A lysine on a surface loop stands out in this site on a DUF1993 domain-containing protein from Hyphomicrobiales, offering both a positive charge and a long hydrocarbon stem.

The target sequence is: MESPVPGLMRSLAALDGILRKAETYCAQEGLDPKVMLEARLAATMKPMTHQIRLACNEATELVARLAMDETASIEGAYATFADLHSSVEKARAFIASVPESAFAMADERVIPVVFDEEEVDCSAHRYLTEYAIPNFYFAMTTTYAILRNRGVPVNKKDFLGVGGA

The starting design, an 86-residue minibinder, is: GPRFNDRGELSEGEYQEVREEYFARMFAKKRRQGKSEEEAERIAATQAEELVESLRVALAEARERGLLSPETAYRLTIAEYRQDLQ

The predicted pose of the binder on its target:
């Protein structure tokens, strides 16, 4: 299997960039950062901080499951912008530590995934394309939408990581 | 299922039932993942409180705006958090 790490590294860097724009926006507008951090796209959805937790943990989980047949999550607080930046950095550090060669036999793994409270054994390809990557981008997209809805000047170039680090 | 009063509110007892059920399931999950009892308890307690707070927010909005019934707001909020138990 081709390693998913390069794409995830780029996406997590873009996510961190979006968070920095949100942080700068709060400072420029005199907004309490807690208001932004706790913002939700809908009252029934998780706040922005939890979307970051989901994105980071989906990235580390999919790498650990495909390359090592293990689980991995970033533990810690998700209450401040500093916490969120730290969690993104830790997620990037973890996945960057996993070499391309670790994915060589990933296509032979069977990945148990829970769909609608039932466990289904998935191929590595199905797990990645139908579960893990969609969940990762759900969290990233929801974060983008929350911030844009709150007035943060982010656009699709920021989300895709074009022109940024 | 949840029992709402005439104003679309849950009792504190019902919030406590939601908290305890989620705590137990998250604690068990974190223990299976190899977390210590202390760490699993800390994570489960924190996330159970996050669910309860989210549910309070969702039900308050349902009462105020009327776009969703209290039942629907409850079910959608619970579904968001149950994804983390997978």

That lysine, target Lys46, meets the binder's third helix, while the second helix runs past target Arg40, Ala43, Thr44, His50 and Arg53. All structures and outcomes here are computed predictions, not measurements. Substitutions are always in the binder, and each mutant is compared with the template, the best design so far.

What does Glu61Trp+Leu76Ser do, given that Glu61 rests against target Ala43 and Leu76 against target Thr44? The mutant scores about level with the template, which stays. Both new side chains keep those partners, and binder Val57 now packs against target Arg40. These positions may tolerate a change in size, or opposing effects may cancel.

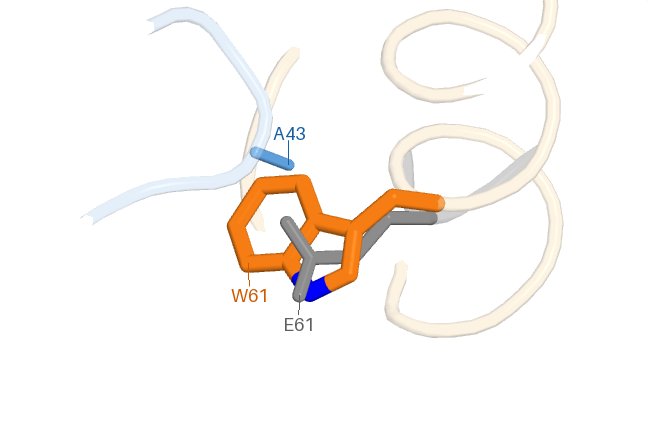
Glu61Trp beside target Ala43, with the old side chain gray, the new one orange and the target blue. In every panel, a dashed line is a polar contact in that particular model; a bond that most other predictions lack is treated as absent in the text.

Binder Glu50 lies against target His50 and forms a salt bridge with target Arg53, while binder Ala73 grazes target Thr44. How does Glu50Gln+Ala73Met fare? It comes out behind in the prediction, and no reliable bound arrangement emerges. Losing the charge that pairs with Arg53 is a plausible cause, though methionine's bulk could also matter.

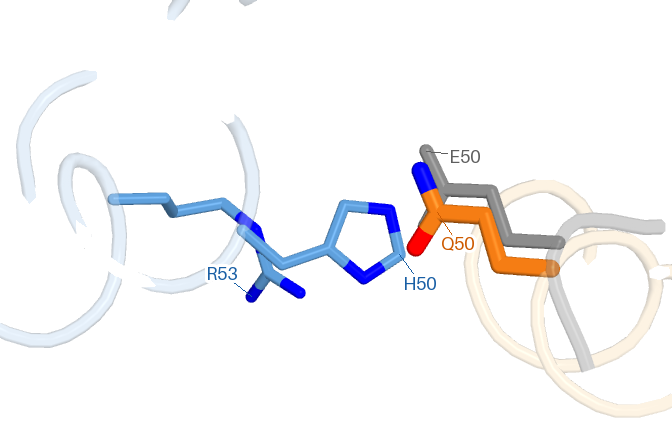
Glu50Gln with target His50 and Arg53.

What follows from Leu76Tyr+Glu80Asn in the third helix? Leu76 contacts target Thr44, and Glu80 lies along target Met45 and Lys46, making a backbone hydrogen bond to the lysine. The pair is predicted to weaken binding. The binder's placement becomes uncertain, perhaps because tyrosine crowds the loop or the shorter, neutral asparagine fits it less well.

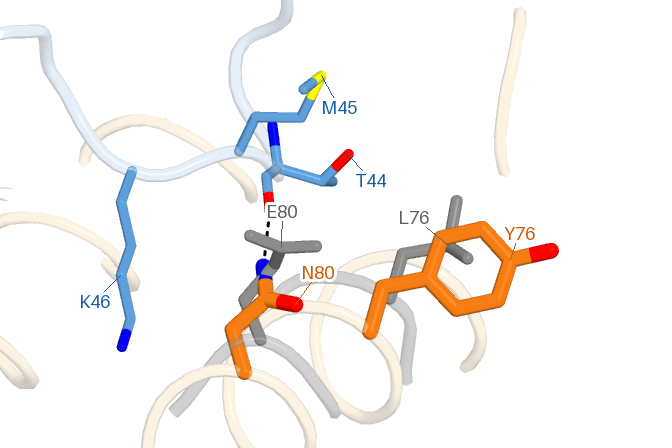
Leu76Tyr+Glu80Asn with target Thr44, Met45 and Lys46.

How much difference does Val57Ile+Gln86Asn make, when Val57 only brushes target Arg40 and Ala43, and the terminal Gln86 sits against target Val114 on a strand? This mutant is expected to be a far stronger binder and becomes the template. Ile57 and Asn86 keep much the same contacts, and binder Tyr81 stops packing against target His50. These contacts do not explain the gain, and neither substitution can be credited alone.

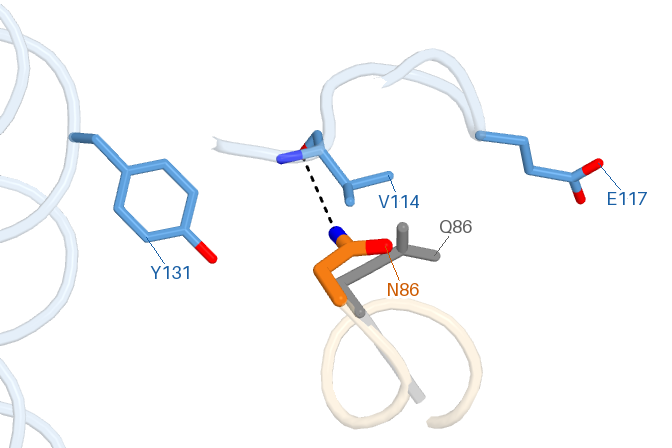
Gln86Asn with target Val114, Glu117 and Tyr131.

Binder Glu80 contacts target Met45 and Lys46, and its neighbor Tyr81 leans on that lysine and hydrogen-bonds to target His50. What is the effect of Glu80Arg+Tyr81His? It scores far below the template, with no dependable model of the complex. Arginine probably brings an unwelcome positive charge toward Lys46, and histidine may cover the lysine's stem less well.

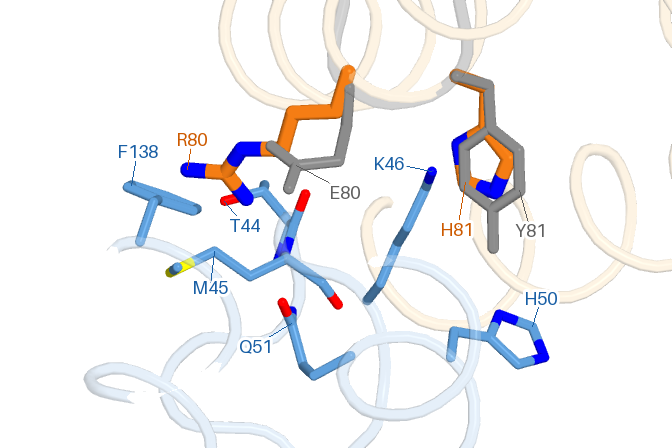
Glu80Arg+Tyr81His laid onto the earlier design's pose, near target Met45, Lys46 and His50.

What about Gln47Arg+Ile78Met, where Gln47 in the second helix lightly touches target Arg53 and Ile78 has no consistent target partner? The pair is predicted to strengthen binding and is carried forward. Arg47 forms a salt bridge with target Glu75 and packs against Arg53 despite their like charges, while binder Arg82 loses its bridge to target Glu117. Met78 makes no steady contact, so the new bridge is the likelier explanation, though it is not tested separately.

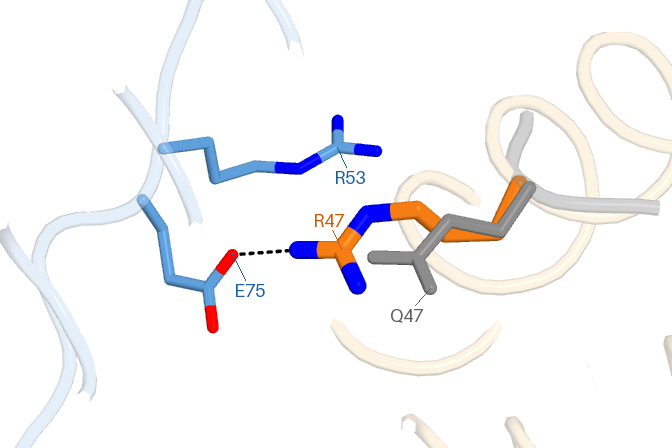
Gln47Arg with target Arg53 and Glu75.

Binder Lys35, in a loop, touches target Glu75, and binder Tyr81 still engages target Lys46 and His50. Does Lys35Ser+Tyr81Gln help or hurt? It is expected to hurt. Ser35 has no lasting contact, Gln81 only skims Lys46, and binder Glu80 loses its backbone hydrogen bond to that lysine. The aromatic ring may help seat the helix against the target loop, although the lost Lys35 contact could contribute.

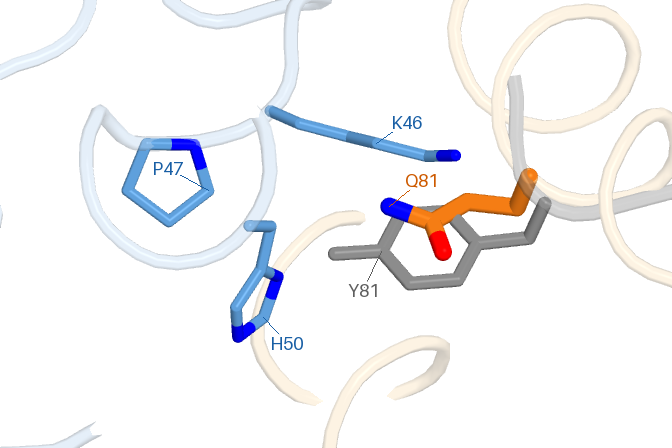
Tyr81Gln with target Lys46, Pro47 and His50.

Where does Glu61Asp+Tyr74Phe land, with Glu61 against target Ala43 and Tyr74 making no regular target contact? It comes out ahead in the prediction and becomes the template. Asp61 still meets Ala43, holding the same charge on a shorter side chain, and Phe74 gains no partner. The contacts leave the improvement unexplained.

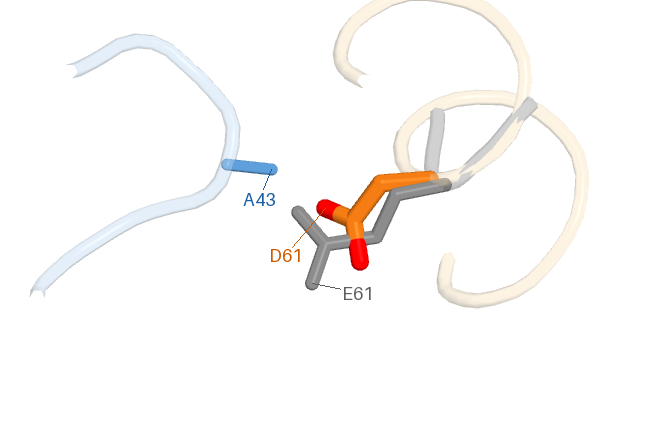
Glu61Asp beside target Ala43.

In the second helix, binder Ala58 sits against target Thr44, a turn away from where Asp61 meets target Ala43. How does Ala58Thr+Asp61Asn compare? It falls far behind in the prediction. Both contacts persist, but binder Ile57 loses the packing against target Arg40 that it has in the current template. Branched threonine may nudge the helix away, and removing the charge at 61 may add to the cost.

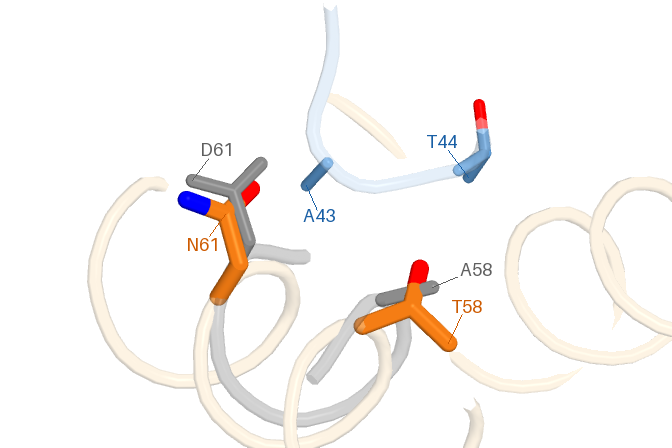
Ala58Thr+Asp61Asn with target Ala43 and Thr44.

What happens with Gln33Tyr+Ala58Tyr, given that Gln33 in the first helix contacts target Thr71 and Ala58 contacts target Thr44? A much weaker binder is expected. The mutant cannot be placed on the target with confidence. A large ring may not fit where alanine's methyl group sits, though Tyr33 could share the blame.

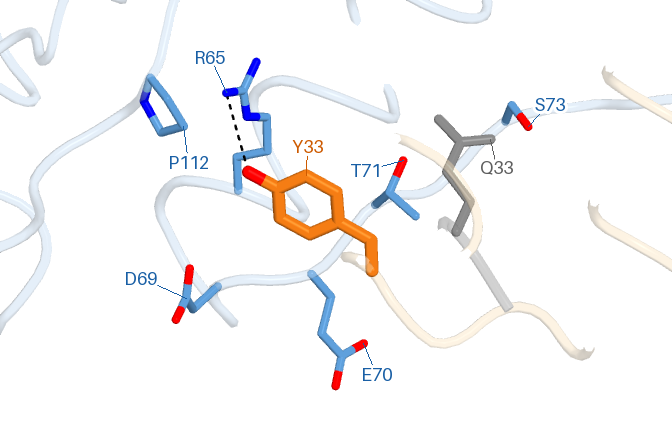
Gln33Tyr with nearby target residues, including Glu70, Thr71 and Ser73.

Neither Glu17 nor Ala60 of the binder keeps steady contact with the target. What does Glu17Lys+Ala60Glu do? Predicted binding is essentially unchanged, and the template is retained. The new residues find no partners either, which probably explains why their charges matter little. Binder Gln33 loses its contact with target Thr71 at no evident cost.

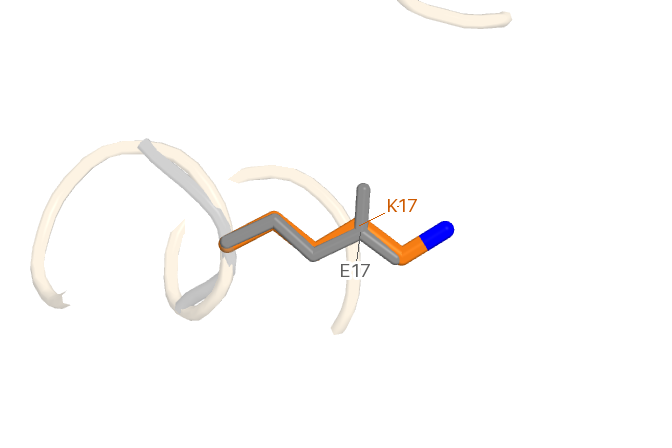
Glu17Lys, with no target residue close enough to be drawn.

How does Ala58Val+Glu80Gln perform, replacing the alanine against target Thr44 and the glutamate along target Met45 and Lys46? It is predicted to weaken binding greatly. Both new residues keep that packing, and Gln80 hydrogen-bonds to the backbone of Lys46, but binder Ile57 comes off target Arg40. Valine may displace the helix much as threonine seems to, and the loss of negative charge near Lys46 may also count.

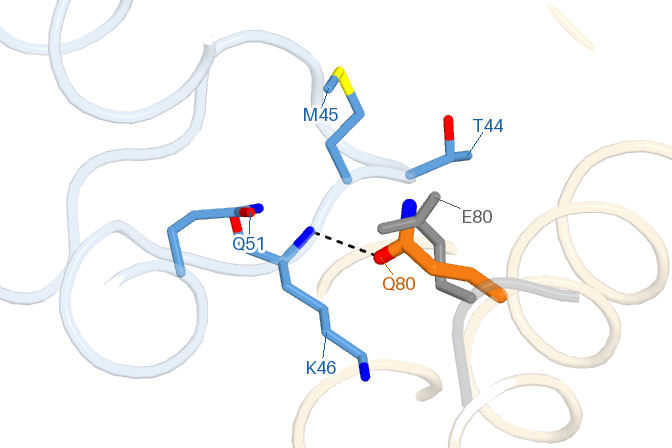
Glu80Gln with target Thr44, Met45, Lys46 and Gln51.

Binder Lys30 forms a salt bridge with target Glu75, and binder Tyr81 rests on target Lys46. What comes of Lys30Arg+Tyr81Lys? The mutant scores far below the template and yields no trustworthy binding geometry. Arginine preserves the charge at 30, so suspicion falls mainly on exchanging an aromatic ring for a positive charge beside Lys46.

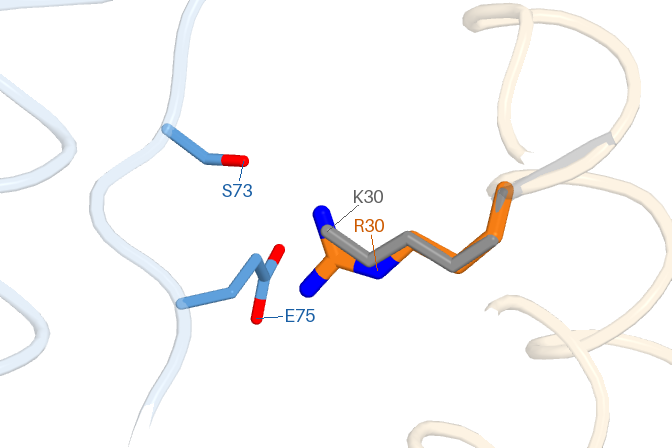
Lys30Arg laid onto the earlier design's pose, with target Ser73 and Glu75.

What is the effect of Asp61Val+Ala73Gln, where Asp61 meets target Ala43 and Ala73 just reaches target Thr44? The pair is expected to hurt badly. Val61 keeps its partner and Gln73 packs against Thr44, but binder Ile57 leaves target Arg40, and binder Glu80 loses both its packing and its backbone hydrogen bond with target Lys46. The longer glutamine may wedge the binder off the loop, though an effect of valine cannot be excluded.

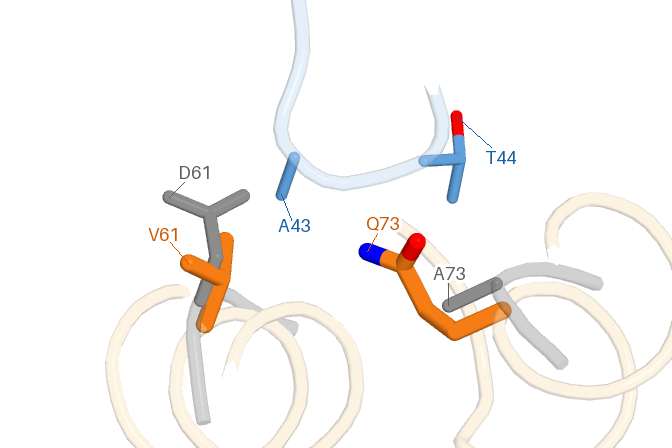
Asp61Val+Ala73Gln with target Ala43 and Thr44.

Binder Ala58 and Leu76 both lie against target Thr44. How does Ala58Asp+Leu76Gln fare? It comes out far behind in the prediction. Both new residues pack against and hydrogen-bond to Thr44, Asp58 through the threonine's backbone, and Asp58 also forms a salt bridge with target Arg40. Yet binder Gln33, Asp61 and Glu80 lose their packing with target Thr71, Ala43 and Met45, respectively. The new bonds probably fail to repay that loss and the cost of stripping water from polar groups.

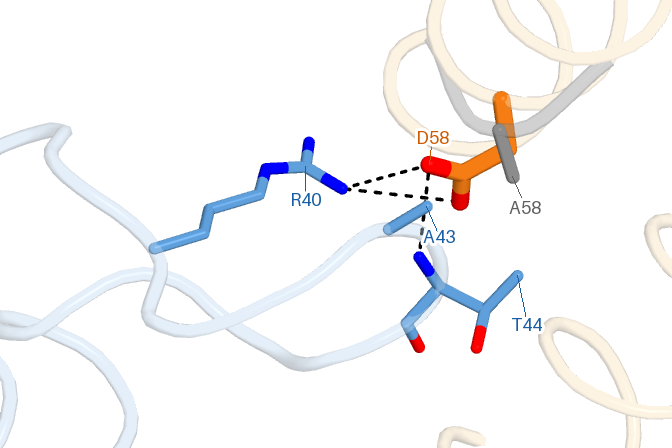
Ala58Asp with target Arg40, Ala43 and Thr44.

The best design carries Gln47Arg+Val57Ile+Glu61Asp+Tyr74Phe+Ile78Met+Gln86Asn. It scores far above the starting design, and its interface is predicted with confidence.

Its sequence is: GPRFNDRGELSEGEYQEVREEYFARMFAKKRRQGKSEEEAERIAATRAEELVESLRIALADARERGLLSPETAFRLTMAEYRQDLN

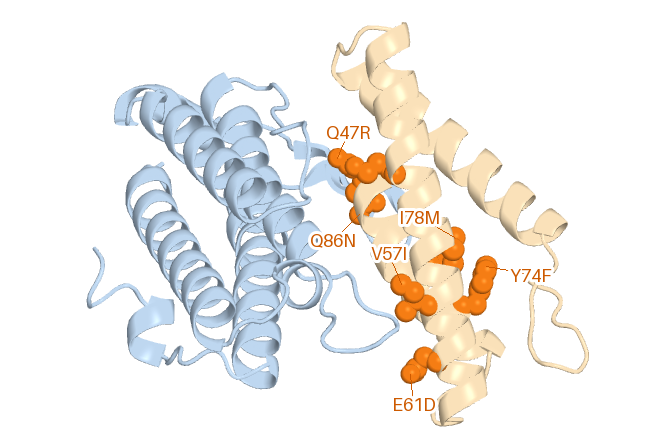
The whole final complex, with the target pale blue, the binder pale orange and side chains that differ from the start as orange spheres.

The predictions favor a binder that fits closely along the target loop from Arg40 to Lys46, although paired substitutions make each position's role an inference. Around target Lys46, they favor acidic Glu80 and aromatic Tyr81 on the binder, with Asp84 supplying a salt bridge. Against target Thr44 they favor a small alanine at 58, since every mutant with a larger residue there scores far lower. Nearby, binder Ile57 packs against target Arg40 and Ser54 hydrogen-bonds to it, while binder Asp61 and Leu76 complete the fit at positions that appear to allow some variation.

Beyond that loop, the favored design pairs binder Glu50 with target Arg53, and binder Lys30 and Arg47 with target Glu75. Its terminal Asn86 offers a short amide that, in the final model, hydrogen-bonds to target Tyr131 and the backbone of target Val114. The predictions argue against added bulk at binder positions 58 and 73, neutralizing binder Glu50 or Glu80, placing positive charge beside target Lys46, and gaining polar bonds at the expense of existing packing.